Designing a minibinder against NimA

The target is the bacterial nitroimidazole reductase NimA.

Target sequence: MGKYHMSNRPNREIKSEEQIIELLEKGKYVTISLCKDSQPYIVTLSYGYDKDTNSLYMHCAKNGLKLDFIRANAKACDTVIEDGGYIYNECGHWYKSLVLWGEISILTNTDEKRKGMEIILNHLETDNDFIKKKLDSDIKLYQDLVVLKYVINEIHGKSGR

Starting binder sequence: MDLFDRFASRFSPDQLEIIEDFAADLDAAEGSGDPKARREARQLFIFLLSMFFDDMFDDEDDQ

Folding the sequences together gives this model.
Amino acid sequence: MGKYHMSNRPNREIKSEEQIIELLEKGKYVTISLCKDSQPYIVTLSYGYDKDTNSLYMHCAKNGLKLDFIRANAKACDTVIEDGGYIYNECGHWYKSLVLWGEISILTNTDEKRKGMEIILNHLETDNDFIKKKLDSDIKLYQDLVVLKYVINEIHGKSGR
Amino acid sequence: MDLFDRFASRFSPDQLEIIEDFAADLDAAEGSGDPKARREARQLFIFLLSMFFDDMFDDEDDQ
């Protein structure tokens, strides 16, 4: 699958790896494009970012159309957007966006599901020790829990104003 | 289908059992008179529900 170039506005490309990682760490939601038999489908999910494996983790309901798409085709293109808002009196918007290319899978191993949920929790919640304790102690939580892992292969960033 | 049936249909039987267990823990904490226990039980219950729901942005209606 090909790479994309920001040839039209090269001064808006985010070149710093630190800035890209900061956007992944600050972002709360990822929009995921899926494709099955040339039919696209889009979902938006909360995520946790794991810097060590360069992956996003998400959770979702036990059943749903997105799971059928993922089982058929693991390739996904994602976006994370930080909207800085309208620049009052300058007729513009501050924004940063990432386009991600990678592969998404449905985790089946309980230890991987537990790790994924911990990463999501740490990404979204600041006071979470009692929640982690429950996640560690209650294996039944994971039997029907759906945890998704998105392994990032390529990132392209763009910023405005 | 009524609102309760729509709510329950989003969960597996095992998930519903877990939700009921957490609701019982929440009820016990509410009766304890300990503000920290009540806060933590409420946060656990809300977090549990978030684990089993789709994200609010992903509204798949026909299950």

All structures and outcomes here are computed predictions, with no experiment to confirm them.

1. What does D21E+E60R, in helix 2 and the binder's tail, do to the starting design? It is predicted to be tolerated, with no real change, so the start remains the incumbent. Neither version settles into a reliable pose, leaving no contacts to interpret.

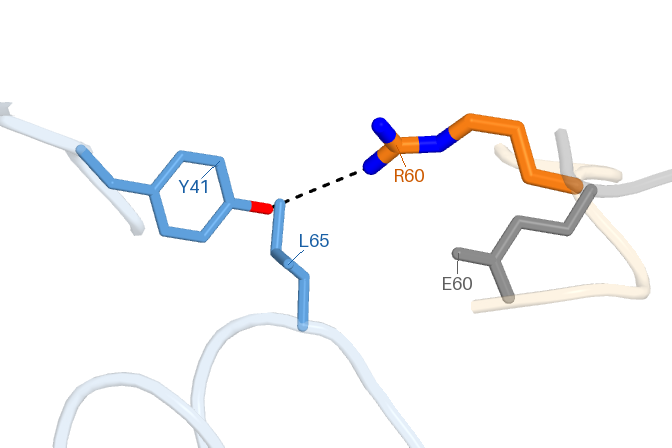
E60R near target Tyr41 and Leu65, with the old binder laid onto the new pose, the old side chain gray, the new one orange and target residues blue. Only one of the repeated predictions is pictured each time, with dashes for its possible hydrogen bonds; the text follows the consensus of the predictions, so the two can differ.

2. How does Q43K+F53L, both in helix 3, fare? Computed binding goes up, and this candidate becomes the incumbent. A credible pose appears, in which binder Lys43 forms a salt bridge with target Glu125, hydrogen bonds to the backbone of Thr126 and rests against Phe130 and Ile131. Lysine's charged tip and greasy stem plausibly suit this mixed patch. Binder Leu53 only grazes target His59, Cys60 and Ala61, though either replacement could be responsible.

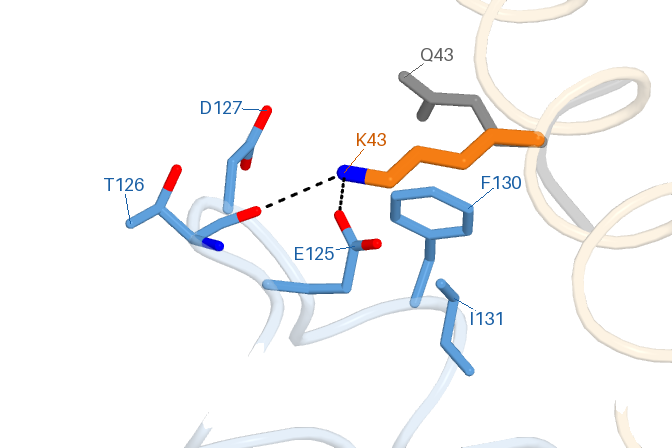
Q43K with target Glu125, Thr126, Phe130 and Ile131.

3. What follows from F22W+M51A, which enlarges a helix 2 ring and shortens a helix 3 side chain? The pair is predicted to be advantageous and is kept. Binder Trp22 lies against target Lys134, as phenylalanine did, and trades contact with Leu141 for Asp138, to which its ring NH can hydrogen bond. Binder Met51 leaned on target Met117, Leu135 and Leu145, whereas Ala51 hardly reaches the surface. The new bond may help, as may relief of crowding.

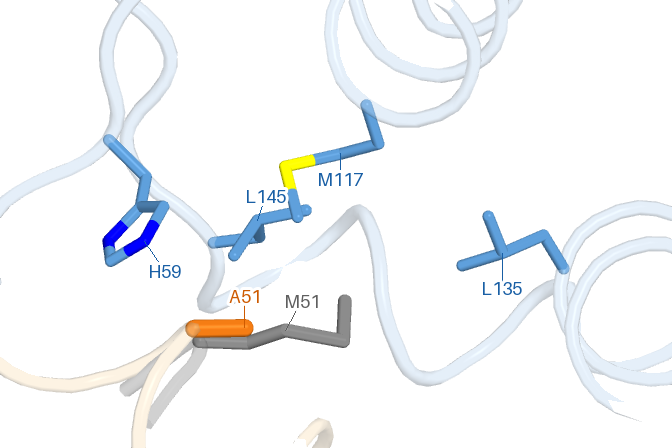
M51A with target His59, Met117, Leu135 and Leu145.

4. What happens with D14R+Q15I, early in helix 2? Computed binding goes down sharply, and the incumbent stays. Binder Asp14 sat near the like charge of target Asp144, while binder Gln15 hydrogen bonded to that residue's backbone. The candidate has no dependable pose. Arginine looks sensible beside an acid, so suspicion falls on isoleucine, whose side chain cannot hydrogen bond, but neither is tested alone.

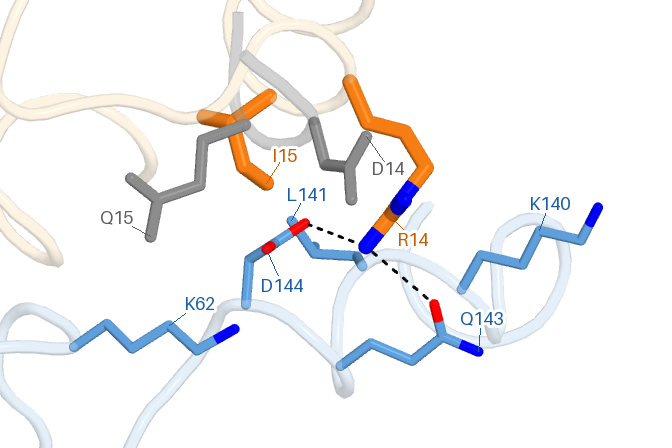
D14R+Q15I with target Lys140, Gln143 and Asp144.

5. Does E40D+D54G, in helix 3 and the loop after it, make a difference? It is predicted to be tolerated without gain and is not adopted. Binder Asp40 keeps the contact with target Phe130 but approaches the negative Asp127. Binder Gly54 gives up aspartate's salt bridge to target Lys66 and hydrogen bond to the Ala61 backbone. New contacts elsewhere, including a salt bridge from binder Glu17 to target Lys140, may compensate.

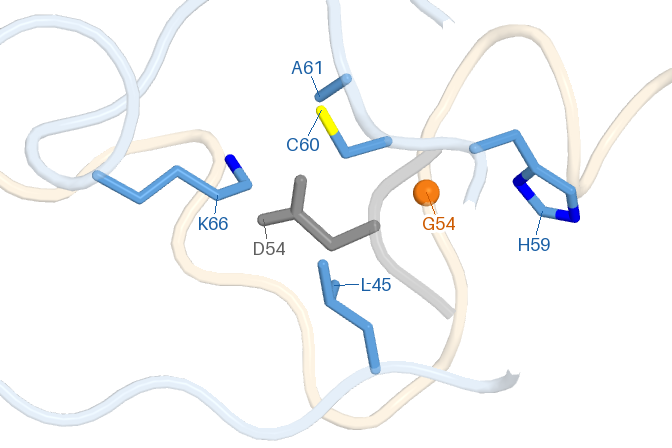
D54G with target Cys60, Ala61 and Lys66.

6. What about L53I+D54I+D58H, where helix 3 runs into the tail? This is predicted to be severely damaging and is discarded. With no trustworthy pose, the backbone hydrogen bond from binder Leu53 to target His59 disappears, along with binder Asp54's links to target Ala61 and Lys66. Binder Asp58 had no stable partner. Since glycine was tolerated at 54, losing the acid seems insufficient explanation; two adjacent beta-branched residues may strain the helix end.

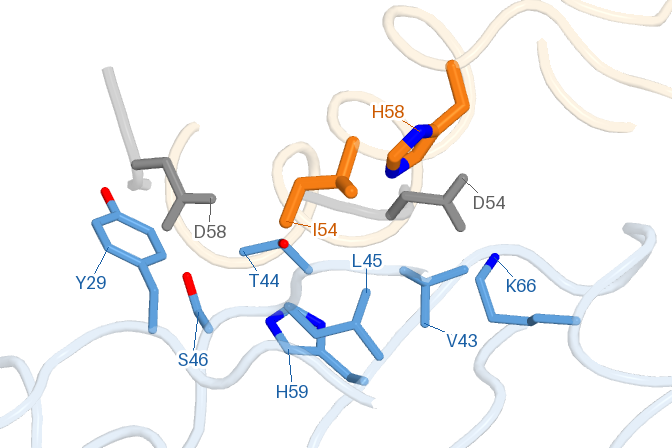
D54I+D58H with target Leu45, Ser46, His59 and Lys66.

7. What comes of lengthening two acids, in helix 1 and the tail, with D5E+D55E? Computed binding holds level, and the incumbent stands. Binder position 5 has no lasting contact either way. Binder Asp55 touched target Leu45 and hydrogen bonded to Ser46, and Glu55 does neither, suggesting that these contacts contribute little.

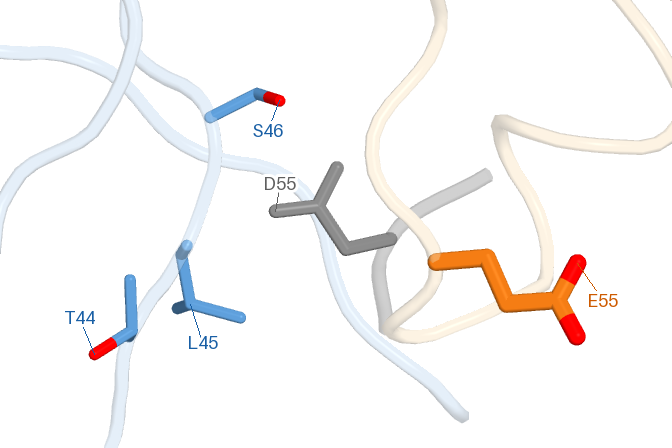
D55E with target Thr44, Leu45 and Ser46.

8. How does the design respond to A51H+D58Y, adding rings to helix 3 and the tail? Computed binding goes down steeply, so neither is kept. Binder Ala51 skimmed target His59, Cys60, Met117 and Leu145, while binder Asp58 had no persistent contact. The candidate cannot be placed with confidence. Histidine may be too bulky or polar for that recess, although the tyrosine could also be at fault.

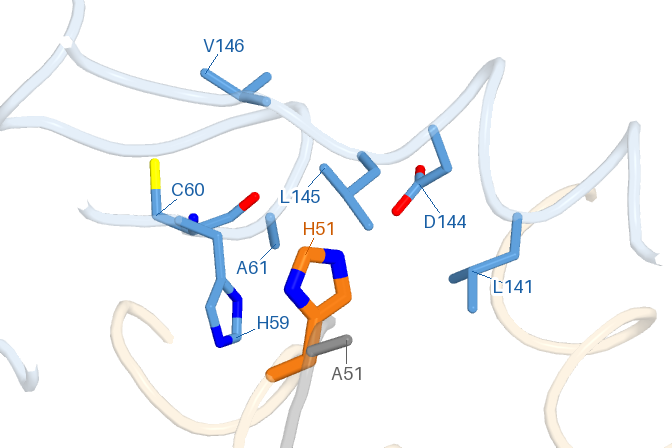
A51H with target His59, Cys60 and Leu145.

9. What if E40I+K43A removes two charges from helix 3? The pair is predicted to be damaging and is set aside. Binder Ile40 still meets target Phe130 and adds Glu125, but binder Ala43 merely brushes target Leu124, and the pose moves. Losing lysine's bonds to target Glu125 and Thr126 is the likeliest cause, consistent with candidate 2.

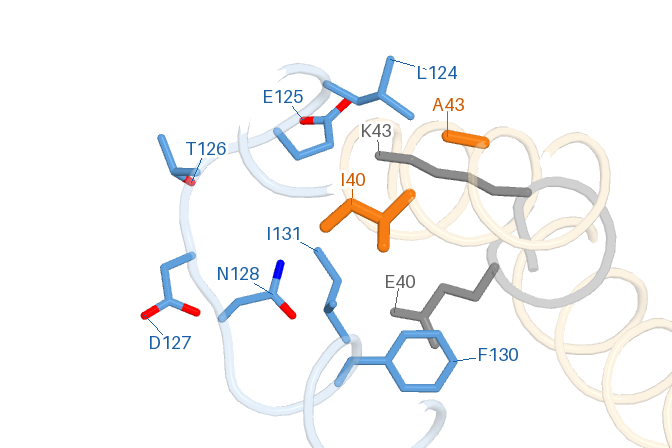
E40I+K43A with target Leu124, Glu125, Thr126 and Phe130.

10. Where does Q15K+D61W, in helix 2 and the tail, lead? Computed binding goes down a long way, leaving the incumbent in place. Binder Gln15 held the backbone of target Asp144, binder Asp61 had no regular partner, and the candidate lacks a convincing pose. Both candidates replacing Gln15 so far have lost the pose, which implicates the glutamine without isolating it.

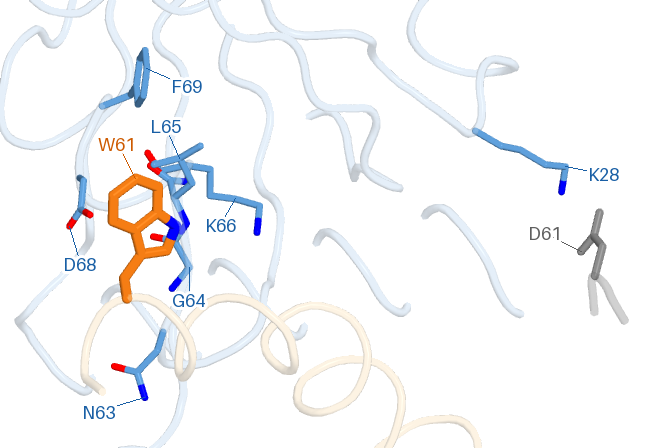
D61W, with the variant laid onto the earlier design's pose, near target Gly64, Leu65 and Lys66.

11. What is the effect of trimming helix 3 with E40D+L44A? It is predicted to be advantageous, giving a new incumbent. Binder Ala44 retains leucine's contacts with target Phe130 and Ile131 but releases Lys134. Binder Asp40 again sits on target Phe130, near Asp127. Candidate 5 shared E40D and gained the same contacts elsewhere without benefit, so a closer fit at position 44 is a reasonable, unproven explanation.

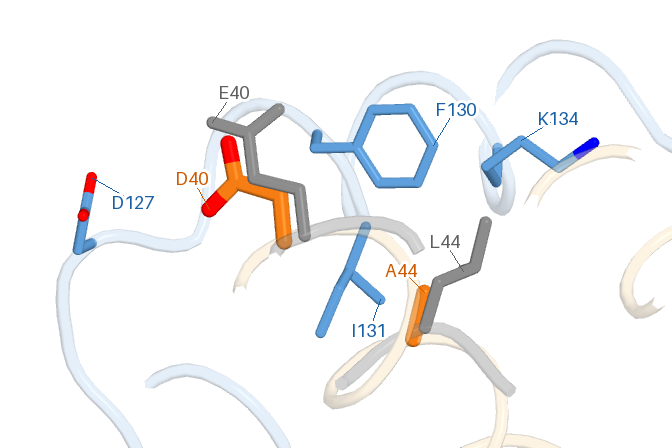
E40D+L44A with target Asp127, Phe130, Ile131 and Lys134.

12. And what of enlarging two helix 3 residues with F47Y+A51L? Computed binding goes down, and the candidate is dropped. Binder Phe47 nestled among target Met117, Leu121, Ile131 and Leu135; tyrosine loses Met117 and brings a hydroxyl into oily surroundings. Binder Leu51 presses on target His59, Met117 and Leu145, yet binder Gln15 loses its bond to target Asp144. The extra bulk may be pushing the binder out of position.

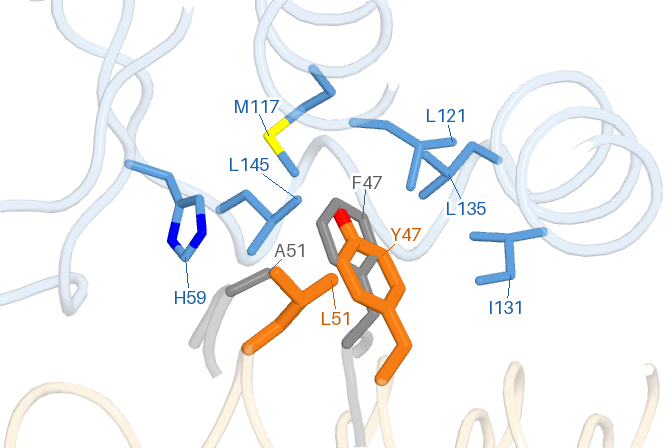
F47Y+A51L with target His59, Met117, Leu121 and Leu135.

13. How does D40F+D58I, swapping two acids for hydrophobic residues, turn out? It is predicted to be damaging and is not carried forward. Binder Phe40 lies against target Asp127 and Phe130, removing a like-charge pairing, while binder position 58 remains unengaged. However, binder Lys36 and Lys43 lose their bonds to target Asp127, so the ring may obstruct useful polar contacts.

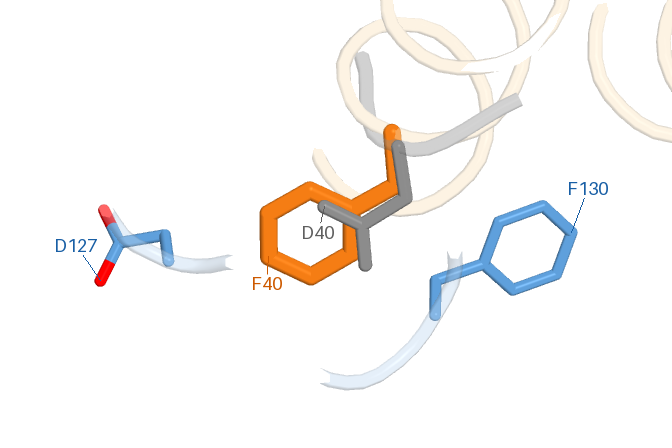
D40F with target Asp127 and Phe130.

14. What do the beta-branched replacements L48V+A51I do in helix 3? Computed binding goes down, and the incumbent remains. Binder Val48 loses leucine's faint contact with target Leu141, while binder Ile51 bears on target His59 and Met117. As with leucine at 51, the bond from binder Gln15 to target Asp144 goes missing, again suggesting little room at that position.

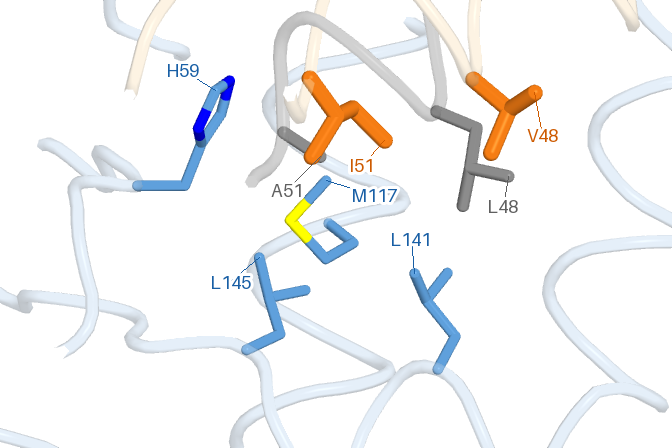
L48V+A51I with target His59, Met117, Leu141 and Leu145.

15. What results when W22A+F52W takes tryptophan out of helix 2 and puts one in helix 3? The exchange is predicted to be damaging and is rejected. Binder Ala22 cannot reach target Lys134 or Asp138. Binder Trp52 keeps phenylalanine's contacts with target Leu141 and Leu145 and adds a hydrogen bond to the Leu141 backbone. Either this fails to repay the loss at 22, or the larger ring is itself unhelpful.

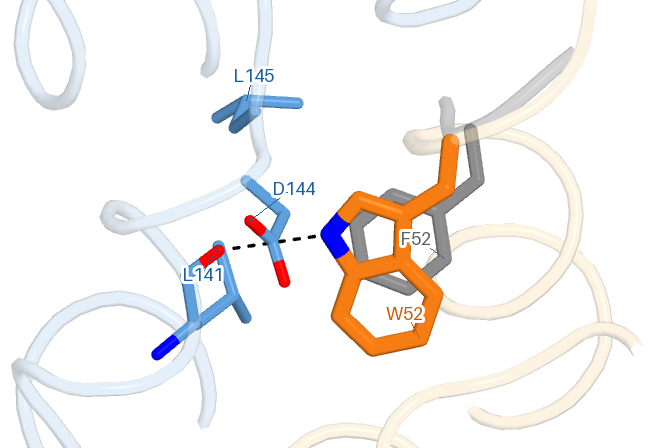
F52W with target Leu141, Asp144 and Leu145.

16. How does D14S+R39Y+D54G, removing charges from helix 2, helix 3 and the following loop, compare? Computed binding goes up, and all three join the incumbent. Binder Ser14 ends the like-charge pairing with target Asp144, and binder Tyr39 just grazes target Asp127. Binder Gly54 surrenders the bonds to target Ala61 and Lys66, while binder Phe57 now meets target Tyr29 and Thr44. Reduced repulsion and a more flexible tail are both plausible contributors.

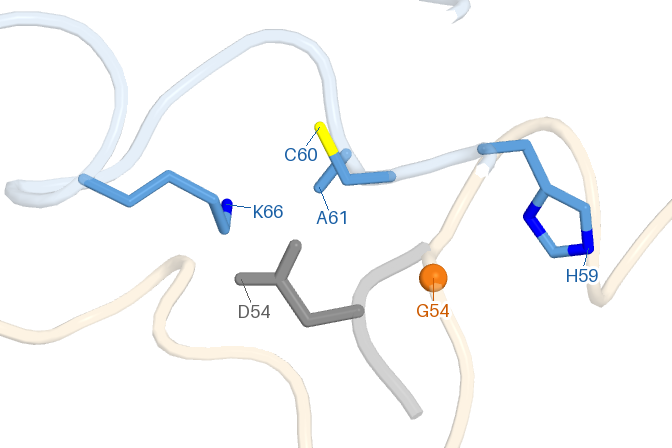
D54G with target His59, Cys60, Ala61 and Lys66.

17. What does I18T+D21R+F45L, spread over helices 2 and 3, bring? It is predicted to be advantageous and is adopted. Binder Arg21 forms a salt bridge with target Asp138, where aspartate had no consistent contact. Binder Thr18 keeps isoleucine's contact with target Leu141 but not Lys140, and binder position 45 stays off the interface. The new charge pair is an appealing explanation, though the three effects are not separated.

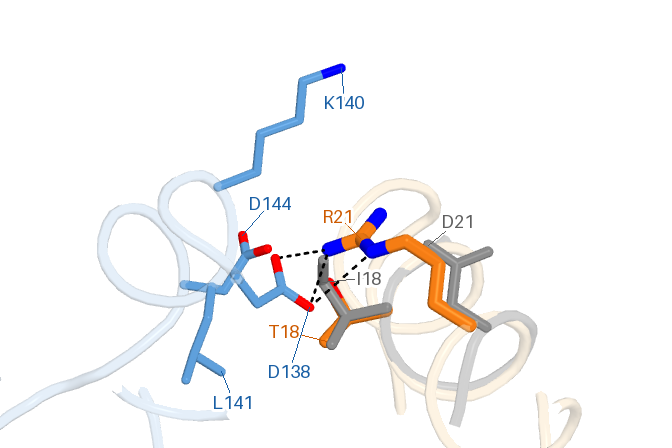
I18T+D21R with target Asp138, Lys140 and Leu141.

Candidate 17 is the best design overall, with predicted binding far better than that of the start.

Final binder sequence: MDLFDRFASRFSPSQLETIERWAADLDAAEGSGDPKARYDARKALIFLLSAFLGDMFDDEDDQ

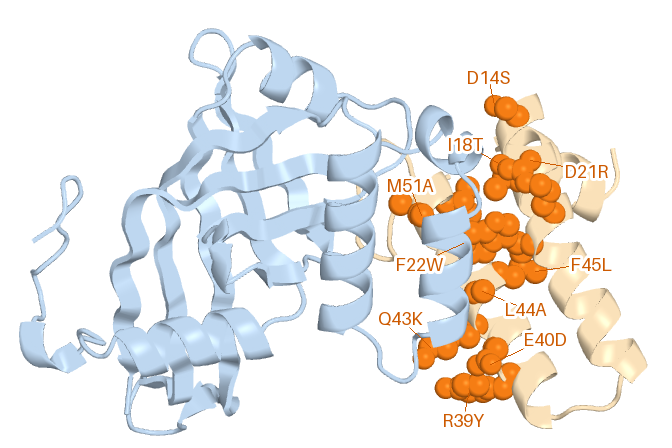
The whole final complex, with the target pale blue, the binder pale orange and side chains that differ from the start as orange spheres.

The predictions favor a hydrophobic center with polar anchors around it, although every preference is inferred from combined replacements. On binder helix 3, they favor Phe47 against target Met117, Leu121, Ile131 and Leu135, and Phe52 against target Leu141 and Leu145. Small alanines at binder positions 44 and 51 appear to let this face fit closely.

Around that center, they favor positive side chains facing the target's acids: binder Lys43 with Glu125, Lys36 with Asp127, and Arg21 with Asp138. Binder helix 2 also supplies neutral hydrogen bond donors, Trp22 for target Asp138 and Ser14 and Gln15 for target Asp144, while its Asp25 pairs with target Lys134.

In the binder's tail, glycine is acceptable at 54, Phe57 covers target Tyr29 and Thr44, and the bonds of binder Asp55 seem dispensable. Binder Glu60 engages target Tyr41, Leu65 and Lys66, but its value is untested in a settled pose.

The predictions argue against bulk at binder position 51, large hydrophobic residues at 40, tyrosine at 47, paired isoleucines at 53 and 54, and the removal of Gln15, Trp22 or Lys43.